# Antibody mutations at the ComFB interface

The target is late competence development protein ComFB from Spongiibacter, possibly a single domain of it: MFVVNEATNLMEALVAEEFDAVQVSQRYDHHYVQDLYCLTMNALQPRYVRFVEEARKALTTEERSLLSASIQQAIHDAHALLATERRRLHRQAL

The starting antibody Fv, with its heavy chain (HC) and light chain (LC) each numbered sequentially: VH: EVQLQQSGAEVVRSGASVKLSCTASGFTITNYAMHWVKQRPEKGLEWIGWIGYGGNITYVPKFQGKATMTADTSSNTAYLQLSSLTSEDTAVYYCNADSISSPFGETYWGQGTLVTVSA VL: DIVMTQSQKFMSTSVGDRVSITCKASQNVRFYLAWYQQKPGQSPKLMIYSANLRQTGVPDRFTGSGSGTDFTLTISNMQSEDLADYFCQQDRTLPFTFGAGTKLELK

Every structure and change in binding described here is a prediction, with nothing measured.

## Aromatic contacts and the target's His76

LC Phe31, in CDR-L1, lies against the target's Gln72, Gln73 and His76, so what does LC Phe31Ile do? The mutant ranks far worse than its parent, the starting design. No reliable complex emerges, suggesting that a branched side chain cannot replace the flat ring on this helix.

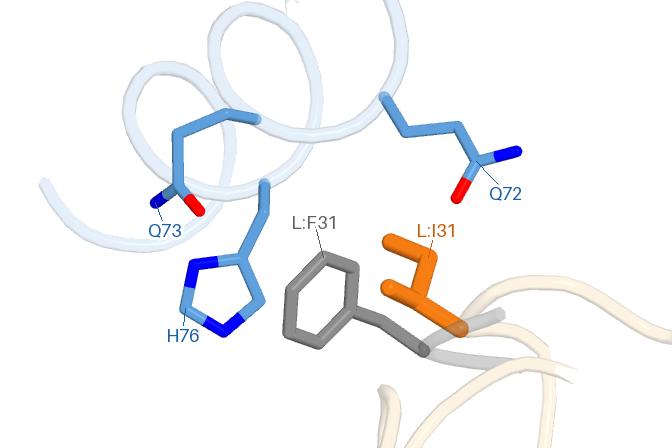
LC Phe31Ile beside target Gln72, Gln73 and His76, with the old side chain gray, the new one orange and target residues blue. Here and below, any dashes link polar atoms that lie close in one sampled model; the text goes by what most predictions agree on, which may be fewer bonds.

What about HC Trp50Ser, in CDR-H2, where tryptophan covers target Gln23, Gln26 and Arg27 and hydrogen-bonds to Gln26? Computed binding drops sharply, and the pose becomes uncertain. Serine can hydrogen-bond, but probably leaves most of the ring's space empty.

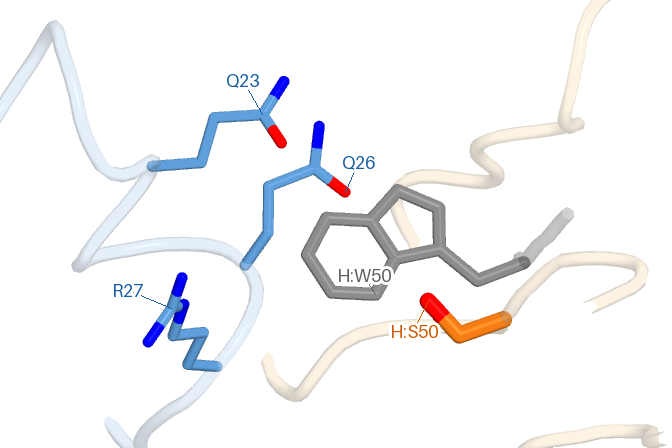
HC Trp50Ser with target Gln23, Gln26 and Arg27.

How does LC Phe31Lys fare, putting a flexible, charged chain where the ring meets target Gln72, Gln73 and His76? It scores far below the parent, again without a dependable pose. Since isoleucine also fares badly, ring shape seems to matter beyond hydrophobicity alone.

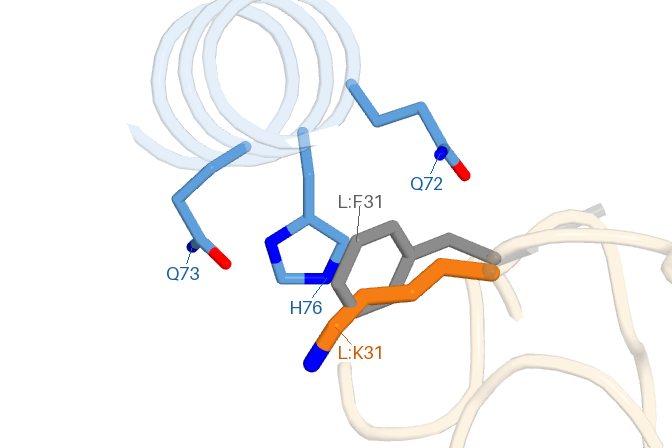
LC Phe31Lys with target Gln72, Gln73 and His76.

In CDR-L2, LC Asn52 hydrogen-bonds to target His76; what follows from LC Asn52Tyr? The mutation is predicted to be very harmful. No trustworthy pose remains to inspect, but tyrosine may be too long to make asparagine's bond.

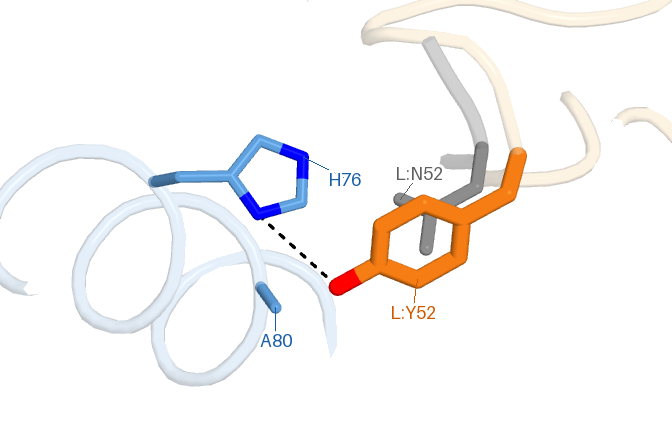
LC Asn52Tyr with target His76 and Ala80.

## The target's Gln23 to Asp29

LC Leu94, in CDR-L3, rests on target Gln23, so how does LC Leu94Gln compare? It ranks better and becomes the parent. The new glutamine hydrogen-bonds to Gln23, plausibly satisfying an amide that leucine could only lean on. Elsewhere, HC Pro103 gains contact with target Tyr28, while HC Trp50 loses Gln23.

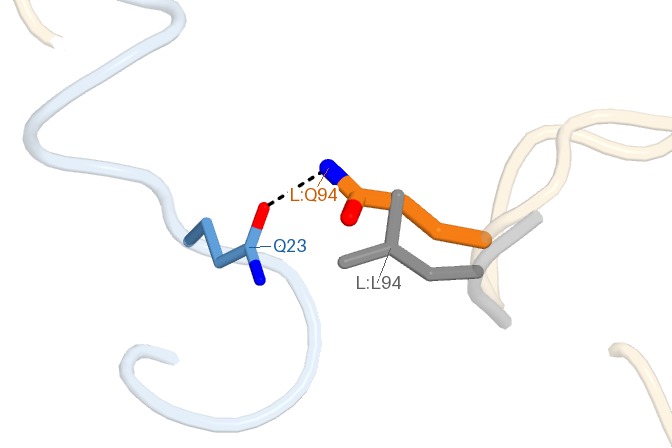
LC Leu94Gln with target Gln23.

What happens with HC Ile100Arg in CDR-H3, where isoleucine touches target Arg27, Tyr28 and Asp29 and makes a backbone-to-backbone hydrogen bond with Asp29? Computed binding goes down. Arginine finds no lasting partner, even in Asp29, and HC Pro103 leaves Tyr28, although HC Phe104 reaches target His90. Isoleucine's compact bulk probably helps seat this loop.

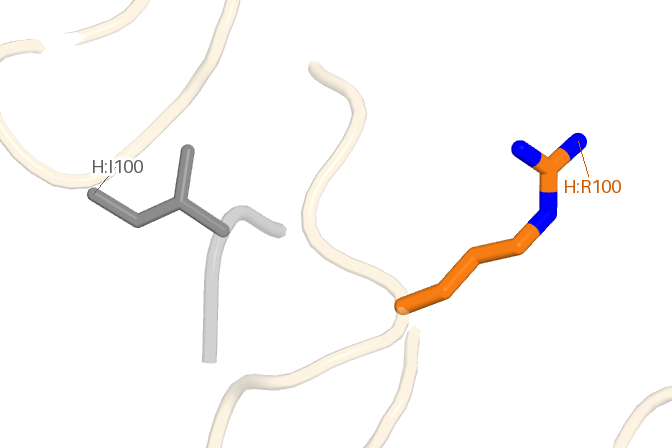
HC Ile100Arg, with the old binder laid onto the new pose and no target residue near enough to draw.

HC Gly52 only grazes target Gln26; what does HC Gly52Asn bring? The mutant ranks far worse. Asparagine hydrogen-bonds to Gln26, but neighbouring HC Tyr53 loses its backbone bond to that residue and its packing on Gln26 and Asp29. The added side chain seems to displace CDR-H2, at a cost that a new salt bridge from LC Arg30 to target Glu18 does not repay.

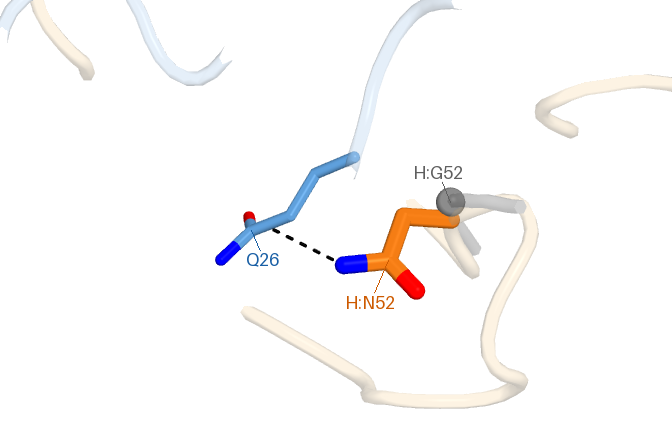
HC Gly52Asn with target Gln26.

## The target's Arg27, Glu18 and their surroundings

What is the joint effect of HC Trp50Tyr, LC Leu53Asp and LC Asp91Gly? In the parent, the tryptophan packs on target Gln26 and Arg27, the leucine touches His76 and Ala80, and the aspartate holds Arg27 by a salt bridge and a backbone hydrogen bond.

The mutant scores below the parent. HC Tyr50 hardly reaches the target, LC Asp53 hydrogen-bonds to His76, and LC Gly91 keeps only the backbone bond. LC Arg92 and LC Phe96 pick up contacts with Arg27. Lost ring packing and lost charge pairing are both plausible causes, but cannot be separated.

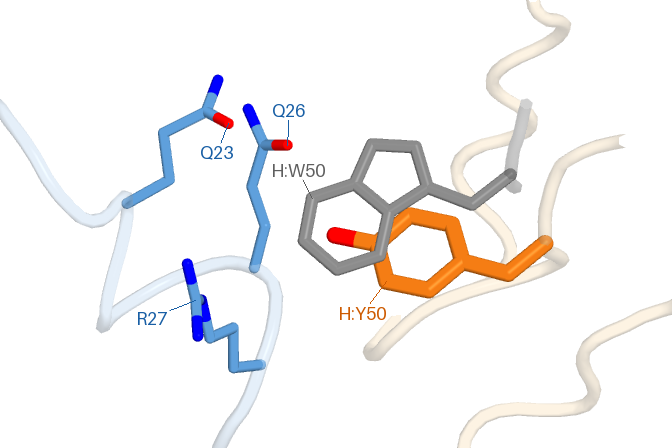
HC Trp50Tyr with target Gln23, Gln26 and Arg27.

LC Tyr32 sits against target Val22, so where does LC Tyr32Lys rank? It ranks worse. Lysine gives up that packing and brings a positive charge near target Arg27, which likely repels it.

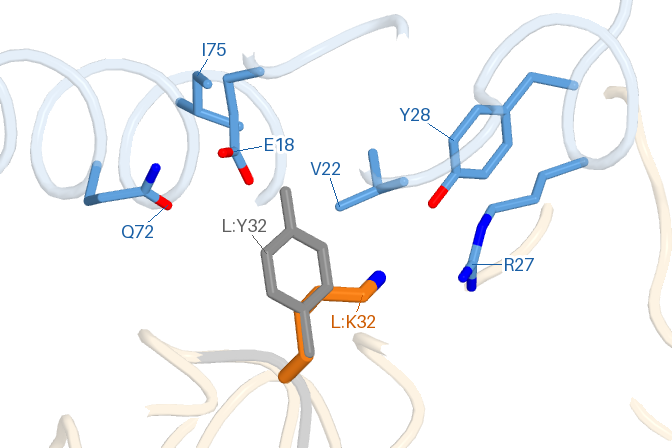
LC Tyr32Lys with target Glu18, Val22, Arg27, Tyr28, Gln72 and Ile75.

How does LC Gln94Glu behave, exchanging the amide bonded to target Gln23 for an acid of similar shape? Computed binding falls steeply. Glutamate scarcely touches Gln23, and target Glu18 switches its salt bridge from LC Arg92 to LC Arg30. With leucine also ranking below glutamine, the site appears to prefer a neutral hydrogen-bonding group.

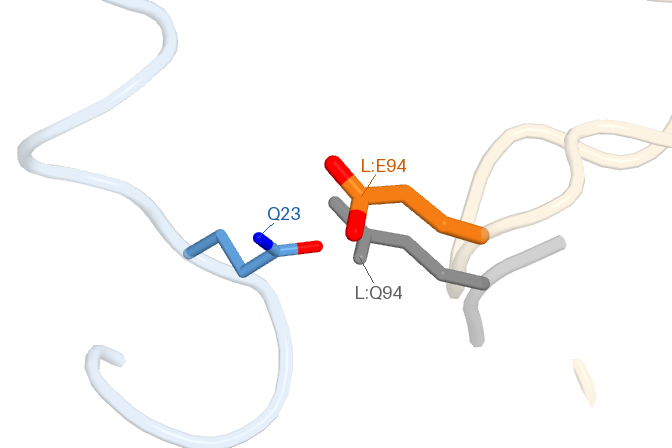
LC Gln94Glu with target Gln23.

What comes of combining LC Phe31Met, LC Asn52Tyr and LC Arg92Lys? These replace the ring on target Gln72, Gln73 and His76, the amide bonded to His76, and the arginine paired with Glu18. The combination is predicted to be very harmful and yields no credible pose. LC Asn52Tyr does that much alone, so little can be concluded about the other mutations.

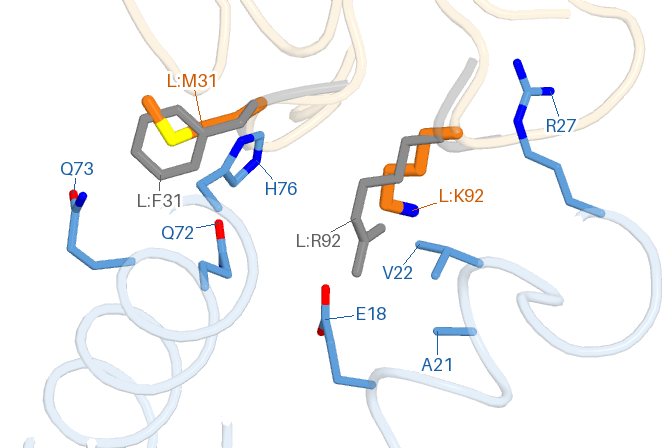
LC Phe31Met and LC Arg92Lys with target Glu18, Ala21, Val22, Arg27, Gln72, Gln73 and His76.

## The target's Ser68 to His79, and Tyr28

LC Ser50 makes a backbone hydrogen bond to target His76; what does LC Ser50Tyr change? The mutant ranks worse. Its ring lies against target Ile75, His76 and His79, but the bond disappears. A small residue probably lets the backbone approach more closely.

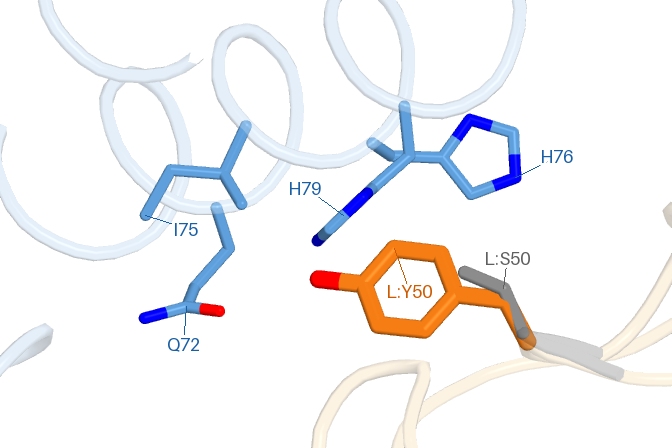
LC Ser50Tyr with target Gln72, Ile75, His76 and His79.

What if HC Ile100Gly removes the side chain that touches target Arg27, Tyr28 and Asp29? This mutant scores below the parent. Glycine only brushes the target, the backbone bond to Asp29 goes, and HC Pro103 again leaves Tyr28. As with arginine, the loop seems to miss isoleucine's packing.

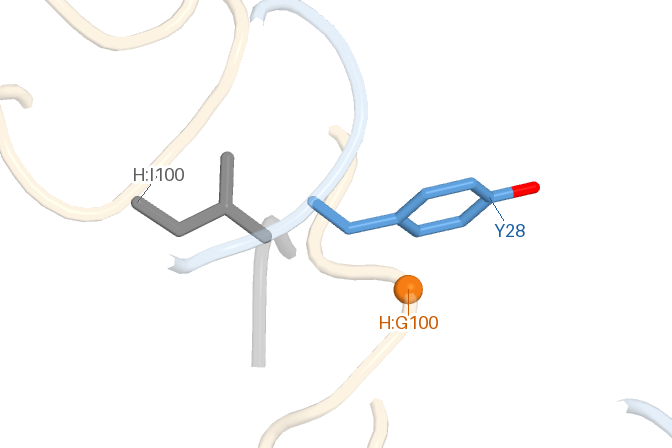
HC Ile100Gly with target Tyr28, the old binder laid onto the new pose.

LC Arg30 hydrogen-bonds to target Ser68 and leans on Gln72, so what is the effect of LC Arg30Tyr? It is predicted to be helpful, and joins LC Gln94 in the new parent. Tyrosine retains the Gln72 contact and gives up the Ser68 bond. These contacts do not explain the gain, though a stiffer side chain may cost less to hold in place.

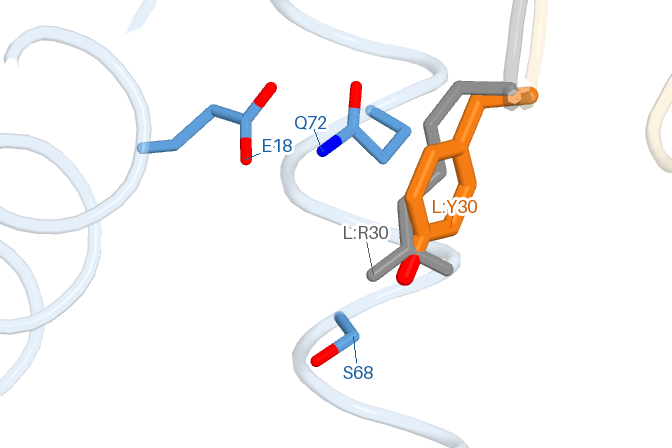
LC Arg30Tyr with target Glu18, Ser68 and Gln72.

## The target's Gln26 and Arg27

How do HC Asn31Ser, HC Ala33Pro and LC Phe96Tyr work together? In CDR-H1, the asparagine has no consistent target contact and the alanine just grazes target Gln26, while the CDR-L3 phenylalanine lightly touches Arg27.

Computed binding goes up, and all these mutations pass into the parent. HC Ser31 stays clear of the target, HC Pro33 packs on Arg27, and LC Tyr96, with its added hydroxyl, hydrogen-bonds to Gln23 and Arg27. HC Tyr53 also reaches Arg27. CDR-H3 shifts: HC Ile100 releases Arg27 and Asp29, while HC Ser101 meets Tyr28 and bonds to the Asp29 backbone. A snugger enclosure of Arg27 may explain the gain, but no single mutation can be credited.

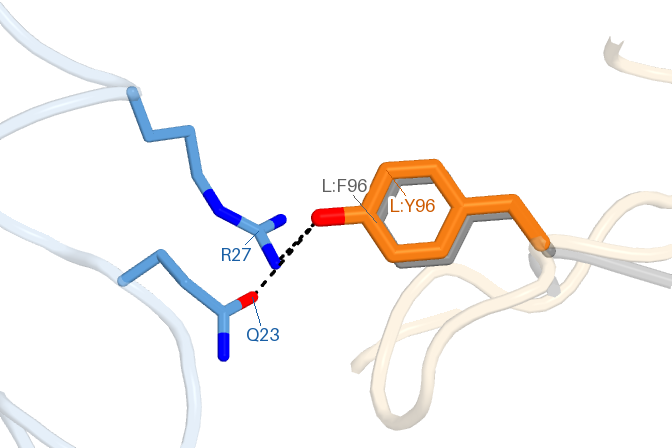
LC Phe96Tyr with target Gln23 and Arg27.

HC Tyr53 spans target Gln26 through Asp29 and bonds backbone to backbone with Gln26; what does HC Tyr53Lys do? It is predicted to be harmless, with no clear gain, so the parent stays. Lysine keeps the backbone bond and the packing, except on Arg27. HC Gly54 and HC Asn56 gain backbone bonds to Gln26, while HC Ser101 loses a bond to Asp29. The backbone may matter more here than the ring.

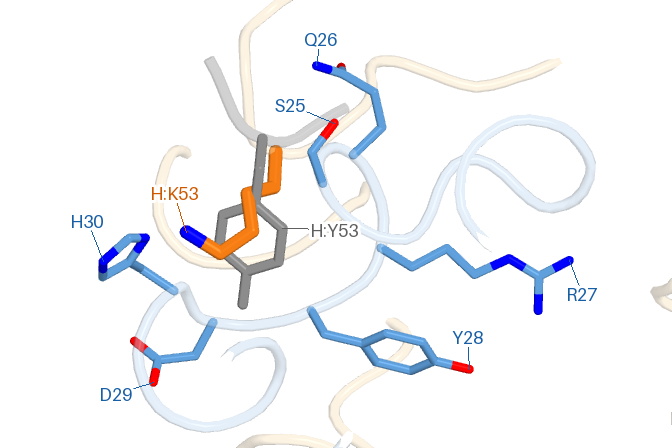
HC Tyr53Lys with target Ser25, Gln26, Arg27, Tyr28, Asp29 and His30.

And HC Gly54Asn, at a position with no persistent target contact? It ranks about level with the parent and is not carried forward. Asparagine hydrogen-bonds to target Gln26, perhaps merely replacing a bond to water.

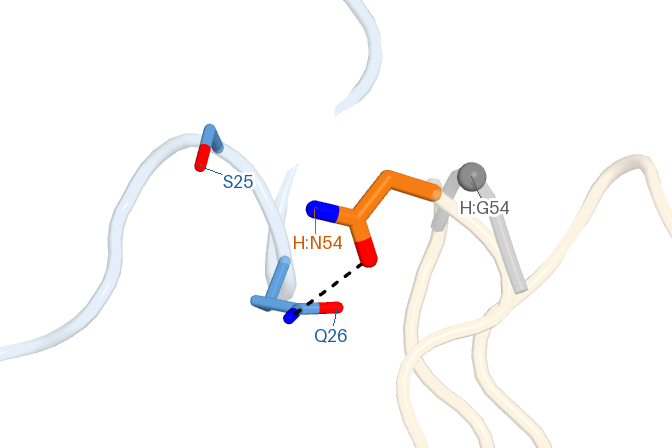
HC Gly54Asn with target Ser25 and Gln26.

## The whole interface

The best design carries HC Asn31Ser, HC Ala33Pro, LC Arg30Tyr, LC Leu94Gln and LC Phe96Tyr. It ranks far above the start, with a confidently predicted interface.

Its sequence is: VH: EVQLQQSGAEVVRSGASVKLSCTASGFTITSYPMHWVKQRPEKGLEWIGWIGYGGNITYVPKFQGKATMTADTSSNTAYLQLSSLTSEDTAVYYCNADSISSPFGETYWGQGTLVTVSA VL: DIVMTQSQKFMSTSVGDRVSITCKASQNVYFYLAWYQQKPGQSPKLMIYSANLRQTGVPDRFTGSGSGTDFTLTISNMQSEDLADYFCQQDRTQPYTFGAGTKLELK

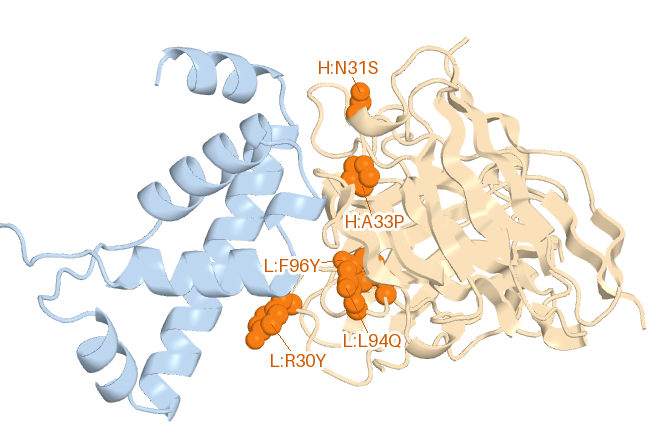
The final complex, with the target pale blue, the binder pale orange and side chains that differ from the start shown as orange spheres.

Around target Gln23 to Asp29, the predictions favor a broad ring at HC 50, glycine at HC 52, isoleucine at HC 100 and a neutral amide at LC 94. Target Arg27 pairs with LC Asp91 and is flanked by HC Pro33 and LC Tyr96, which are favored as a set with HC Ser31. HC 53 tolerates lysine with its backbone bond intact, and HC 54 tolerates asparagine.

Along the target helix bearing Gln72 and His76, they favor aromatic rings at LC 30 and LC 31, with small polar residues at LC 50 and LC 52. On the other helix, LC Tyr32 covers target Val22 and LC Arg92 pairs with Glu18.

The predictions argue against removing the rings at HC 50 or LC 31, crowding target His76, placing a positive charge at LC 32 or an acid at LC 94, and adding a contact at the expense of an existing backbone hydrogen bond.